User: The target is a bacterial cobalamin adenosyltransferase: MGGGGVLRVANLTQECSMVRLEDARPLIAAAEKKAQELGQPMNIAVADEGGNLVAHVRMDGAWLGSIDISIKKAFTSRAFDITTQELAKNAQPGGQFYGIHASNDGRVMIFAGGIPLKKNGKVVGAVGVSEGSGDQNHADATAGASAF
The starting binder is a nanobody: EVQLVESGGGLVQPGGSLRLSCAASGFEFSLYTMSWVRQAPGKGLEWVATIYSGGDRIYYVDSVKGRFTISRDNAKKSLYLQMNSLRAEDTAVYYCARRSHGSFRPGGTGTYEHRGQGTLVTVSS

Backbone model:
Amino acid sequence: MGGGGVLRVANLTQECSMVRLEDARPLIAAAEKKAQELGQPMNIAVADEGGNLVAHVRMDGAWLGSIDISIKKAFTSRAFDITTQELAKNAQPGGQFYGIHASNDGRVMIFAGGIPLKKNGKVVGAVGVSEGSGDQNHADATAGASAF
Amino acid sequence: EVQLVESGGGLVQPGGSLRLSCAASGFEFSLYTMSWVRQAPGKGLEWVATIYSGGDRIYYVDSVKGRFTISRDNAKKSLYLQMNSLRAEDTAVYYCARRSHGSFRPGGTGTYEHRGQGTLVTVSS
């Protein structure tokens, strides 16, 4: 039962990453531009297919606490392949997914600002935005995602 | 088209009060940080107050702090400025403005490229 398994292992790393730093930079720039238009400093995070952080910026004046939240919104959106705005609809008290925010070591964010990044109909990463109102965070994240 | 229409200005004696209103249309008002700015006769624009979209962060220029109160009603797409204990130096045309681009620090150098026609406030005996 000899096999050529070594070659298969070497090729997996090239096929797994769909969002690299070079993809994240223009995305973040677009989200920053939208945040400036709205007059709202933001925390903006980009995650890859594995839900791992690729890049994060905190605009001057944005809250320290929103650093973690923006990163976790990106994780959440990739982990469930939906926007955090949509997830939130069923995660309120009385909803079927109430309590989901306690899963994944508390990394699941149930409020707007997380949006999946898609390529050819498949989710390959996510963006997370936090600081403003839910609508502002979603609009800013949408501007970033549209640049992908 | 973005429209901002100010109202509520007038003549008032020192120590008096006025409430300014601004009606917004043509854009998603609830998404934008809003400001009041003013221009005294022969002077440049002076920033007065700023309110973030959720109403959760509010900033004032030092000369009006404690006397003026900015507020907004996102459902009515309206911005307000309650002005109390008015002084002669508050005499100016007051503009409702979207704050865009620039500093995110309180009182920063943000731009006011979208503003209304203004409403005149005159404080004199």
Where do they meet?

Advisor: The nanobody covers a target helix end and loop, Q36 to P41, plus patches around M59 to W63 and E131 to Q136. Numbering is sequential along each chain, not by an antibody scheme. However plausible, the structures and binding effects here are computed, not measured.

User: What does binder edit T33L do?

Advisor: T33, in CDR1, pairs backbones with target L38, while its hydroxyl hydrogen-bonds to the backbone of target G39. With leucine, predicted binding is far weaker. No reliable bound arrangement emerges, but leucine lacks the hydroxyl and may crowd the loop.

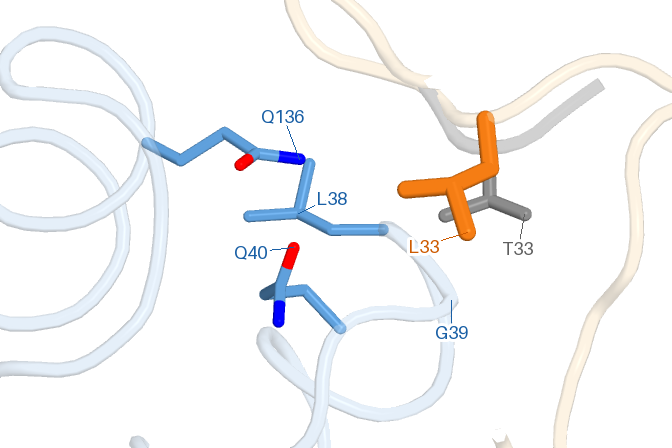
T33L beside target L38, G39 and Q40, with the old side chain gray, the new one orange and target residues blue. In every panel, a dashed line is a polar contact in that particular model; some don't hold up in repeat predictions, and the text doesn't count them.

User: And R57L with F104L?

Advisor: R57, in CDR2, rests on target W63 and forms a salt bridge with E131. F104, in CDR3, lies against target Q36, G39 to P41 and M59. This variant underperforms in silico and cannot be placed with confidence. Losing the charge pair could explain that, though neither edit is isolated.

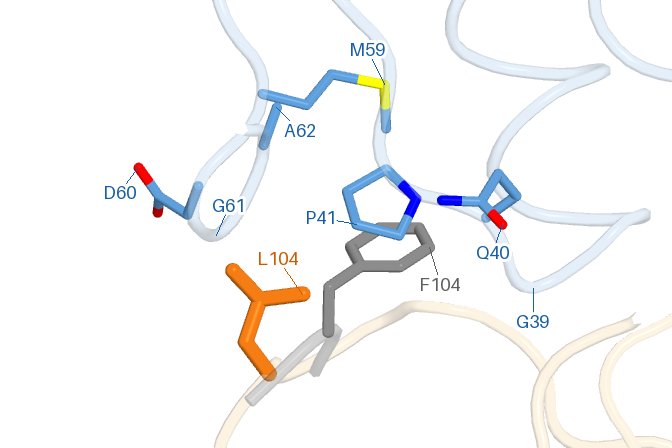
F104L near target G39 to P41 and M59 to A62.

User: What about T33S?

Advisor: This again replaces the threonine holding target L38 and G39. Predicted binding is about unchanged, so the start remains the working design. Serine keeps those contacts, presumably helped by its own hydroxyl, although binder Y32 loses a hydrogen bond to target E37.

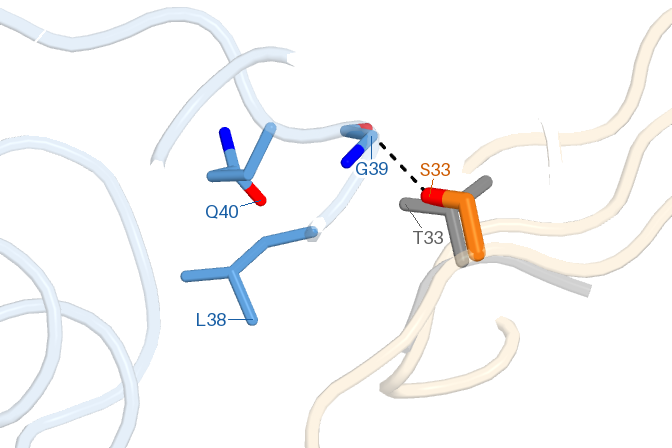
T33S with target L38, G39 and Q40.

User: How does Y52M fare?

Advisor: Y52, in CDR2, leans on target Q40 and P41. Methionine comes out ahead in the prediction and joins the working design. It touches only Q40, while binder H101 gains contact with target Q36, and binder F104 leaves Q36 and M59. A flexible chain may fit more easily than the ring, but the contacts give no clear explanation.

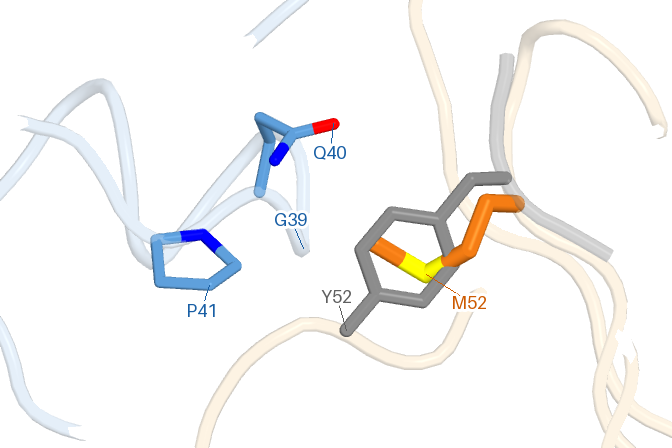
Y52M beside target G39, Q40 and P41.

User: What happens with S100R and E113S?

Advisor: Both are in CDR3. S100 only grazes target Q36 and E37, and E113 has no lasting target contact. Together the edits are predicted to boost binding greatly, and both enter the working design. R100 forms a salt bridge with target E37, which S113 just brushes. Binder R57 and H101 gain hydrogen bonds to the backbones of target E131 and D60, respectively. Binder S53 settles against target Q136, while binder F104 leaves target G39 and P41. Adding a positive charge and removing a negative one probably suits the acidic E37, though the credit cannot be divided.

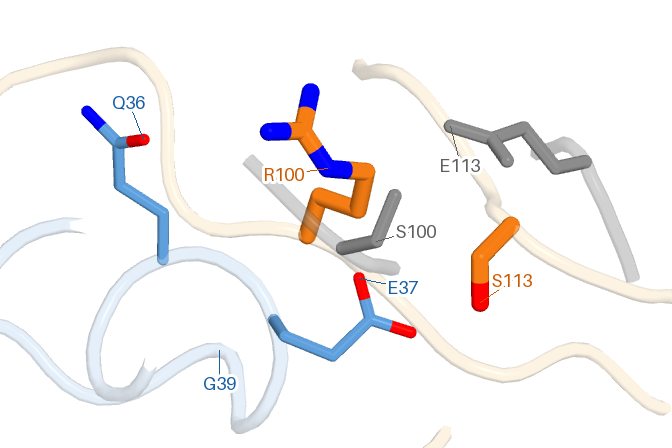
S100R and E113S with target Q36, E37 and G39.

User: What does S103N do?

Advisor: S103, in CDR3, scarcely reaches target D60. The prediction stays about level, and the edit is not kept. Asparagine makes the same faint contact, suggesting a peripheral position.

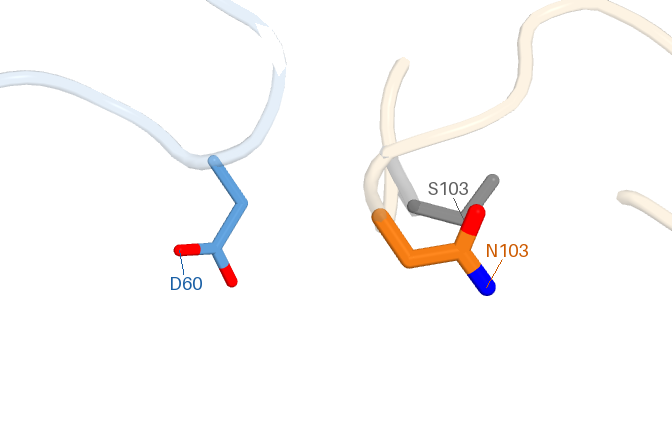
S103N near target D60.

User: And L31D with M52K?

Advisor: L31, in CDR1, sits against target D135 and Q136, its backbone hydrogen-bonded to Q136. M52 touches target Q40. The pair comes out far behind in the prediction, with no dependable placement. Aspartate might be repelled by target D135, and lysine's charge could be costly to bury, but either edit could be responsible.

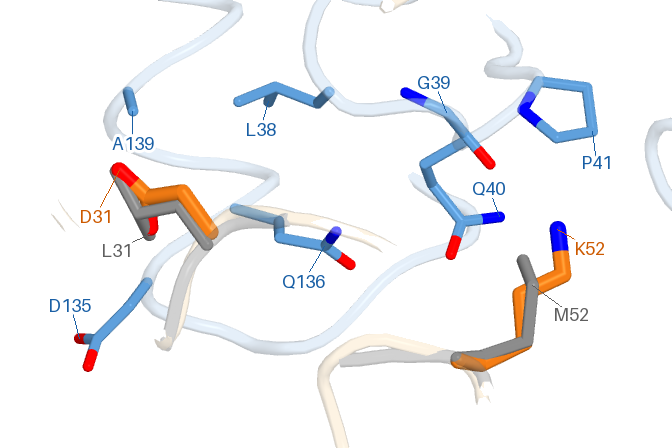
L31D and M52K laid onto the working design's pose, near target Q40, D135 and Q136.

User: What about F104L alone?

Advisor: In the working design, F104 now rests only on target D60. Predicted binding hardly moves, and phenylalanine stays. Leucine has no persistent target contact. Binder S53 loses its packing against target Q136, and binder R57 its bond to the target E131 backbone. The ring appears dispensable in this setting.

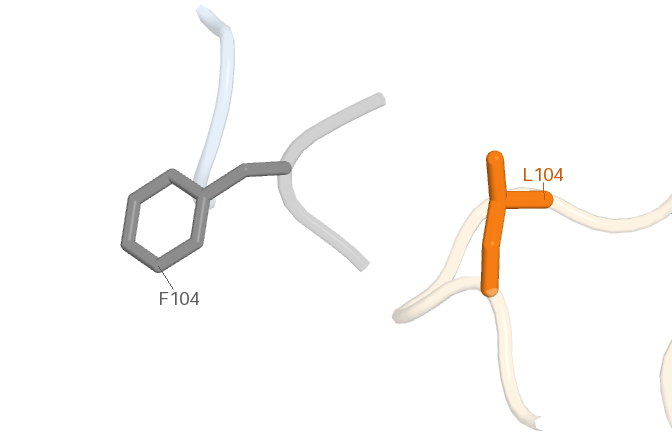
F104L with the old binder laid onto the new pose and no target residue close enough to draw.

User: How do L31I and R99S fare together?

Advisor: L31 contacts target D135 and Q136, while R99, in CDR3, skims target E37 to G39. Predicted binding is weaker. I31 keeps leucine's contacts and adds target L38, and S99 remains marginal. However, binder R100 loses its salt bridge, binder E28 comes close to the like-charged target D135, and binder S53 and R57 also shed contacts. Poorer charge matching may be the cause, though it cannot be pinned on either edit.

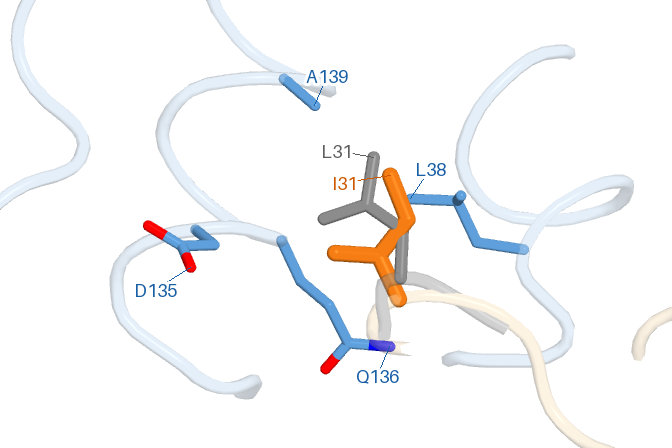
L31I among target L38, D135, Q136 and A139.

User: What does T33I do?

Advisor: T33 now hydrogen-bonds through its side chain to the backbones of both target L38 and G39. Isoleucine is predicted to diminish binding sharply, and its complex is too uncertain to read contacts from. It branches like threonine but has an ethyl group in place of the hydroxyl, so branching alone seems insufficient.

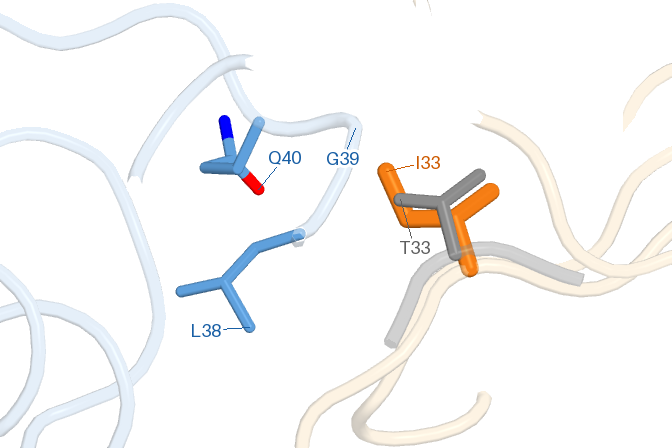
T33I beside target L38, G39 and Q40.

User: And S53G with R57G?

Advisor: S53, in CDR2, touches and hydrogen-bonds to target Q136. R57 lies on target W63, pairs with E131's charge, and hydrogen-bonds to Q40 and the E131 backbone. This variant underperforms badly in silico and yields no trustworthy bound structure. Glycines remove both side chains and may also loosen the loop, with each edit's share unknown.

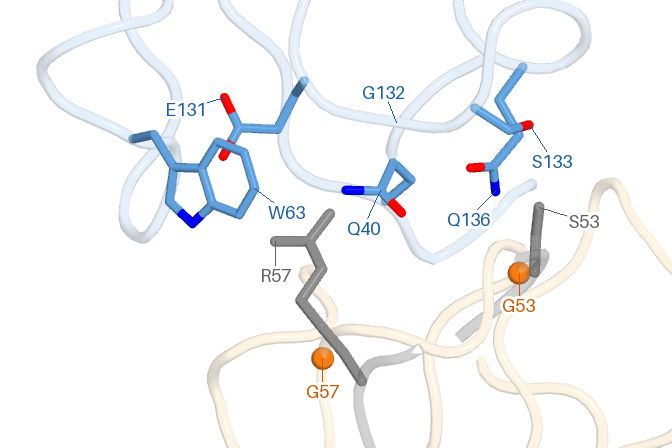
S53G and R57G with target Q40, W63, E131 and Q136.

User: What does T33S do in the current working design?

Advisor: T33 holds the backbones of target L38 and G39. This time serine comes out behind in the prediction. It retains the backbone pairing and the G39 contacts but lacks the side-chain bond to L38. Threonine's methyl may orient the hydroxyl for that bond. The start has no such bond to lose, which could explain why serine is tolerated there.

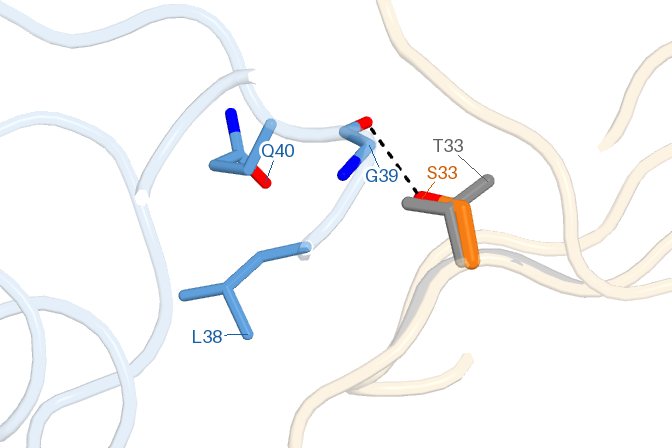
T33S next to target L38, G39 and Q40.

User: What about H101G?

Advisor: H101, in CDR3, pairs backbones with target Q36, lies against G39 and P41, and hydrogen-bonds to the D60 backbone. The edit is predicted to diminish binding. Glycine keeps only the backbone pairing, and binder R100 loses its salt bridge, although binder F104 gains contact with target P41. The histidine ring probably helps seat CDR3.

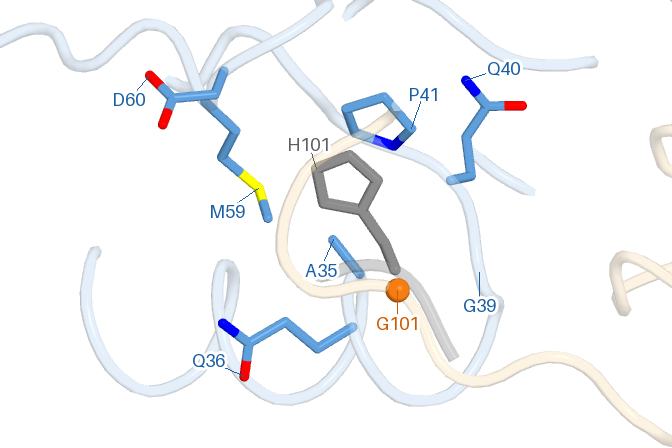
H101G with target Q36, G39, P41 and D60.

User: And H101Q with F104L?

Advisor: H101 spans target Q36, G39, P41 and D60, and F104 also touches D60. The variant underperforms in silico. Q101 keeps the backbone pairing and lies along target Q36 and G39 to P41, but misses the bond to D60, which L104 merely grazes. Since F104L alone is about neutral, losing histidine's hydrogen bond is the likelier cause.

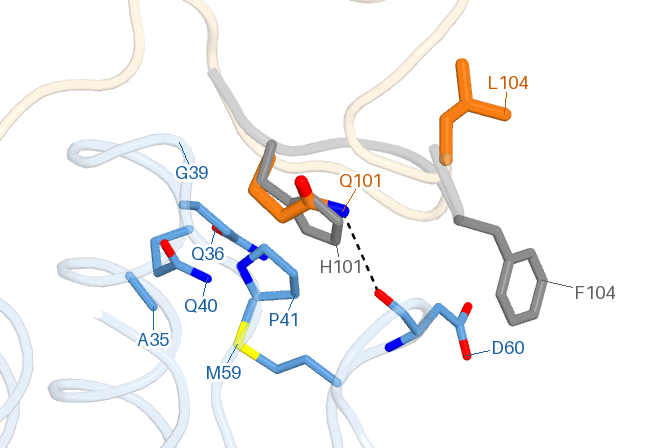
H101Q and F104L near target Q36, G39 to P41 and D60.

User: How does T33A fare?

Advisor: T33's hydroxyl bonds to the backbones of target L38 and G39. With alanine, predicted binding is much weaker. The backbone pairing and the packing against G39 survive, but the hydroxyl's bonds vanish, as does binder R100's salt bridge. Alanine is too small to crowd the loop, which points to the missing hydroxyl.

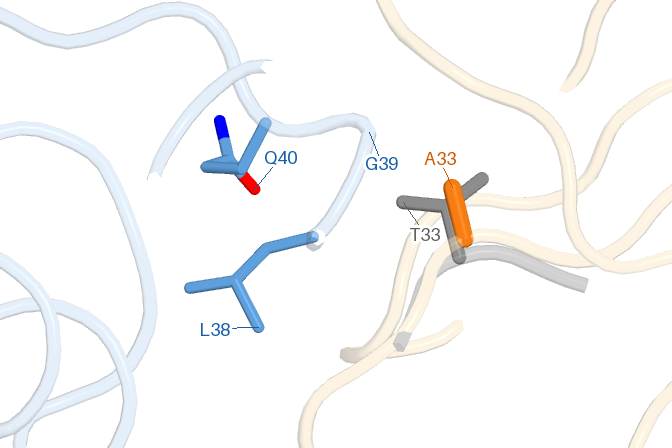
T33A beside target L38, G39 and Q40.

User: What happens with H101E?

Advisor: This replaces the ring that rests on target G39 and P41 and bonds to D60. Glutamate comes out far behind in the prediction. It keeps the G39 and P41 contacts and the backbone pairing with target Q36, but not the D60 bond. Binder M52 leaves target Q40, and binder R100 loses its salt bridge. A negative charge probably sits poorly near target E37 and D60.

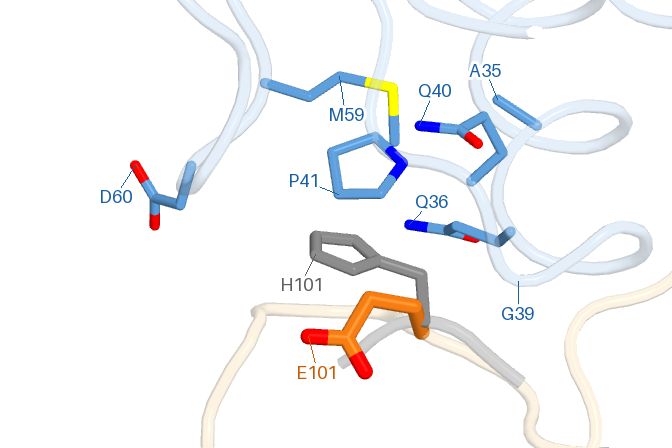
H101E with target Q36, G39, P41 and D60.

User: Which design ranks highest overall?

Advisor: The one carrying Y52M, S100R and E113S. Its predicted binding is far stronger than the start's, and its interface is modelled with moderate confidence.
Its sequence is: EVQLVESGGGLVQPGGSLRLSCAASGFEFSLYTMSWVRQAPGKGLEWVATIMSGGDRIYYVDSVKGRFTISRDNAKKSLYLQMNSLRAEDTAVYYCARRRHGSFRPGGTGTYSHRGQGTLVTVSS

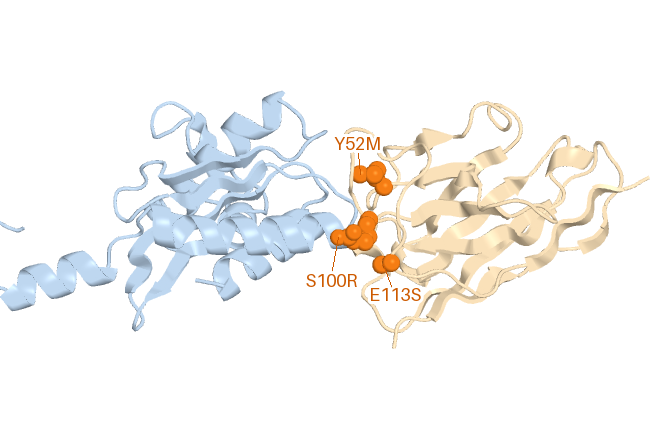
The whole final complex, with the target pale blue, the binder pale orange and side chains that differ from the start as orange spheres.

User: What does this target want from a binder?

Advisor: The predictions favor a small hydroxyl-bearing side chain at binder position 33, preferably threonine, to bond with the backbone of target L38 and G39. They favor arginines at 57 and 100, facing target E131 and E37, and histidine at 101, reaching the target D60 backbone. R100's support comes jointly with a neutral serine at 113. Methionine is preferred to tyrosine at 52, beside target Q40. Binder L31 and S53 cover target Q136, though neither is edited alone, while positions 103 and 104 each tolerate the single edit tried.

The predictions argue against nonpolar side chains at 33, stripping 53 and 57 to glycine, and replacing H101. They also disfavor variants that bring negative charge toward this acidic surface or disturb the salt bridge to target E37.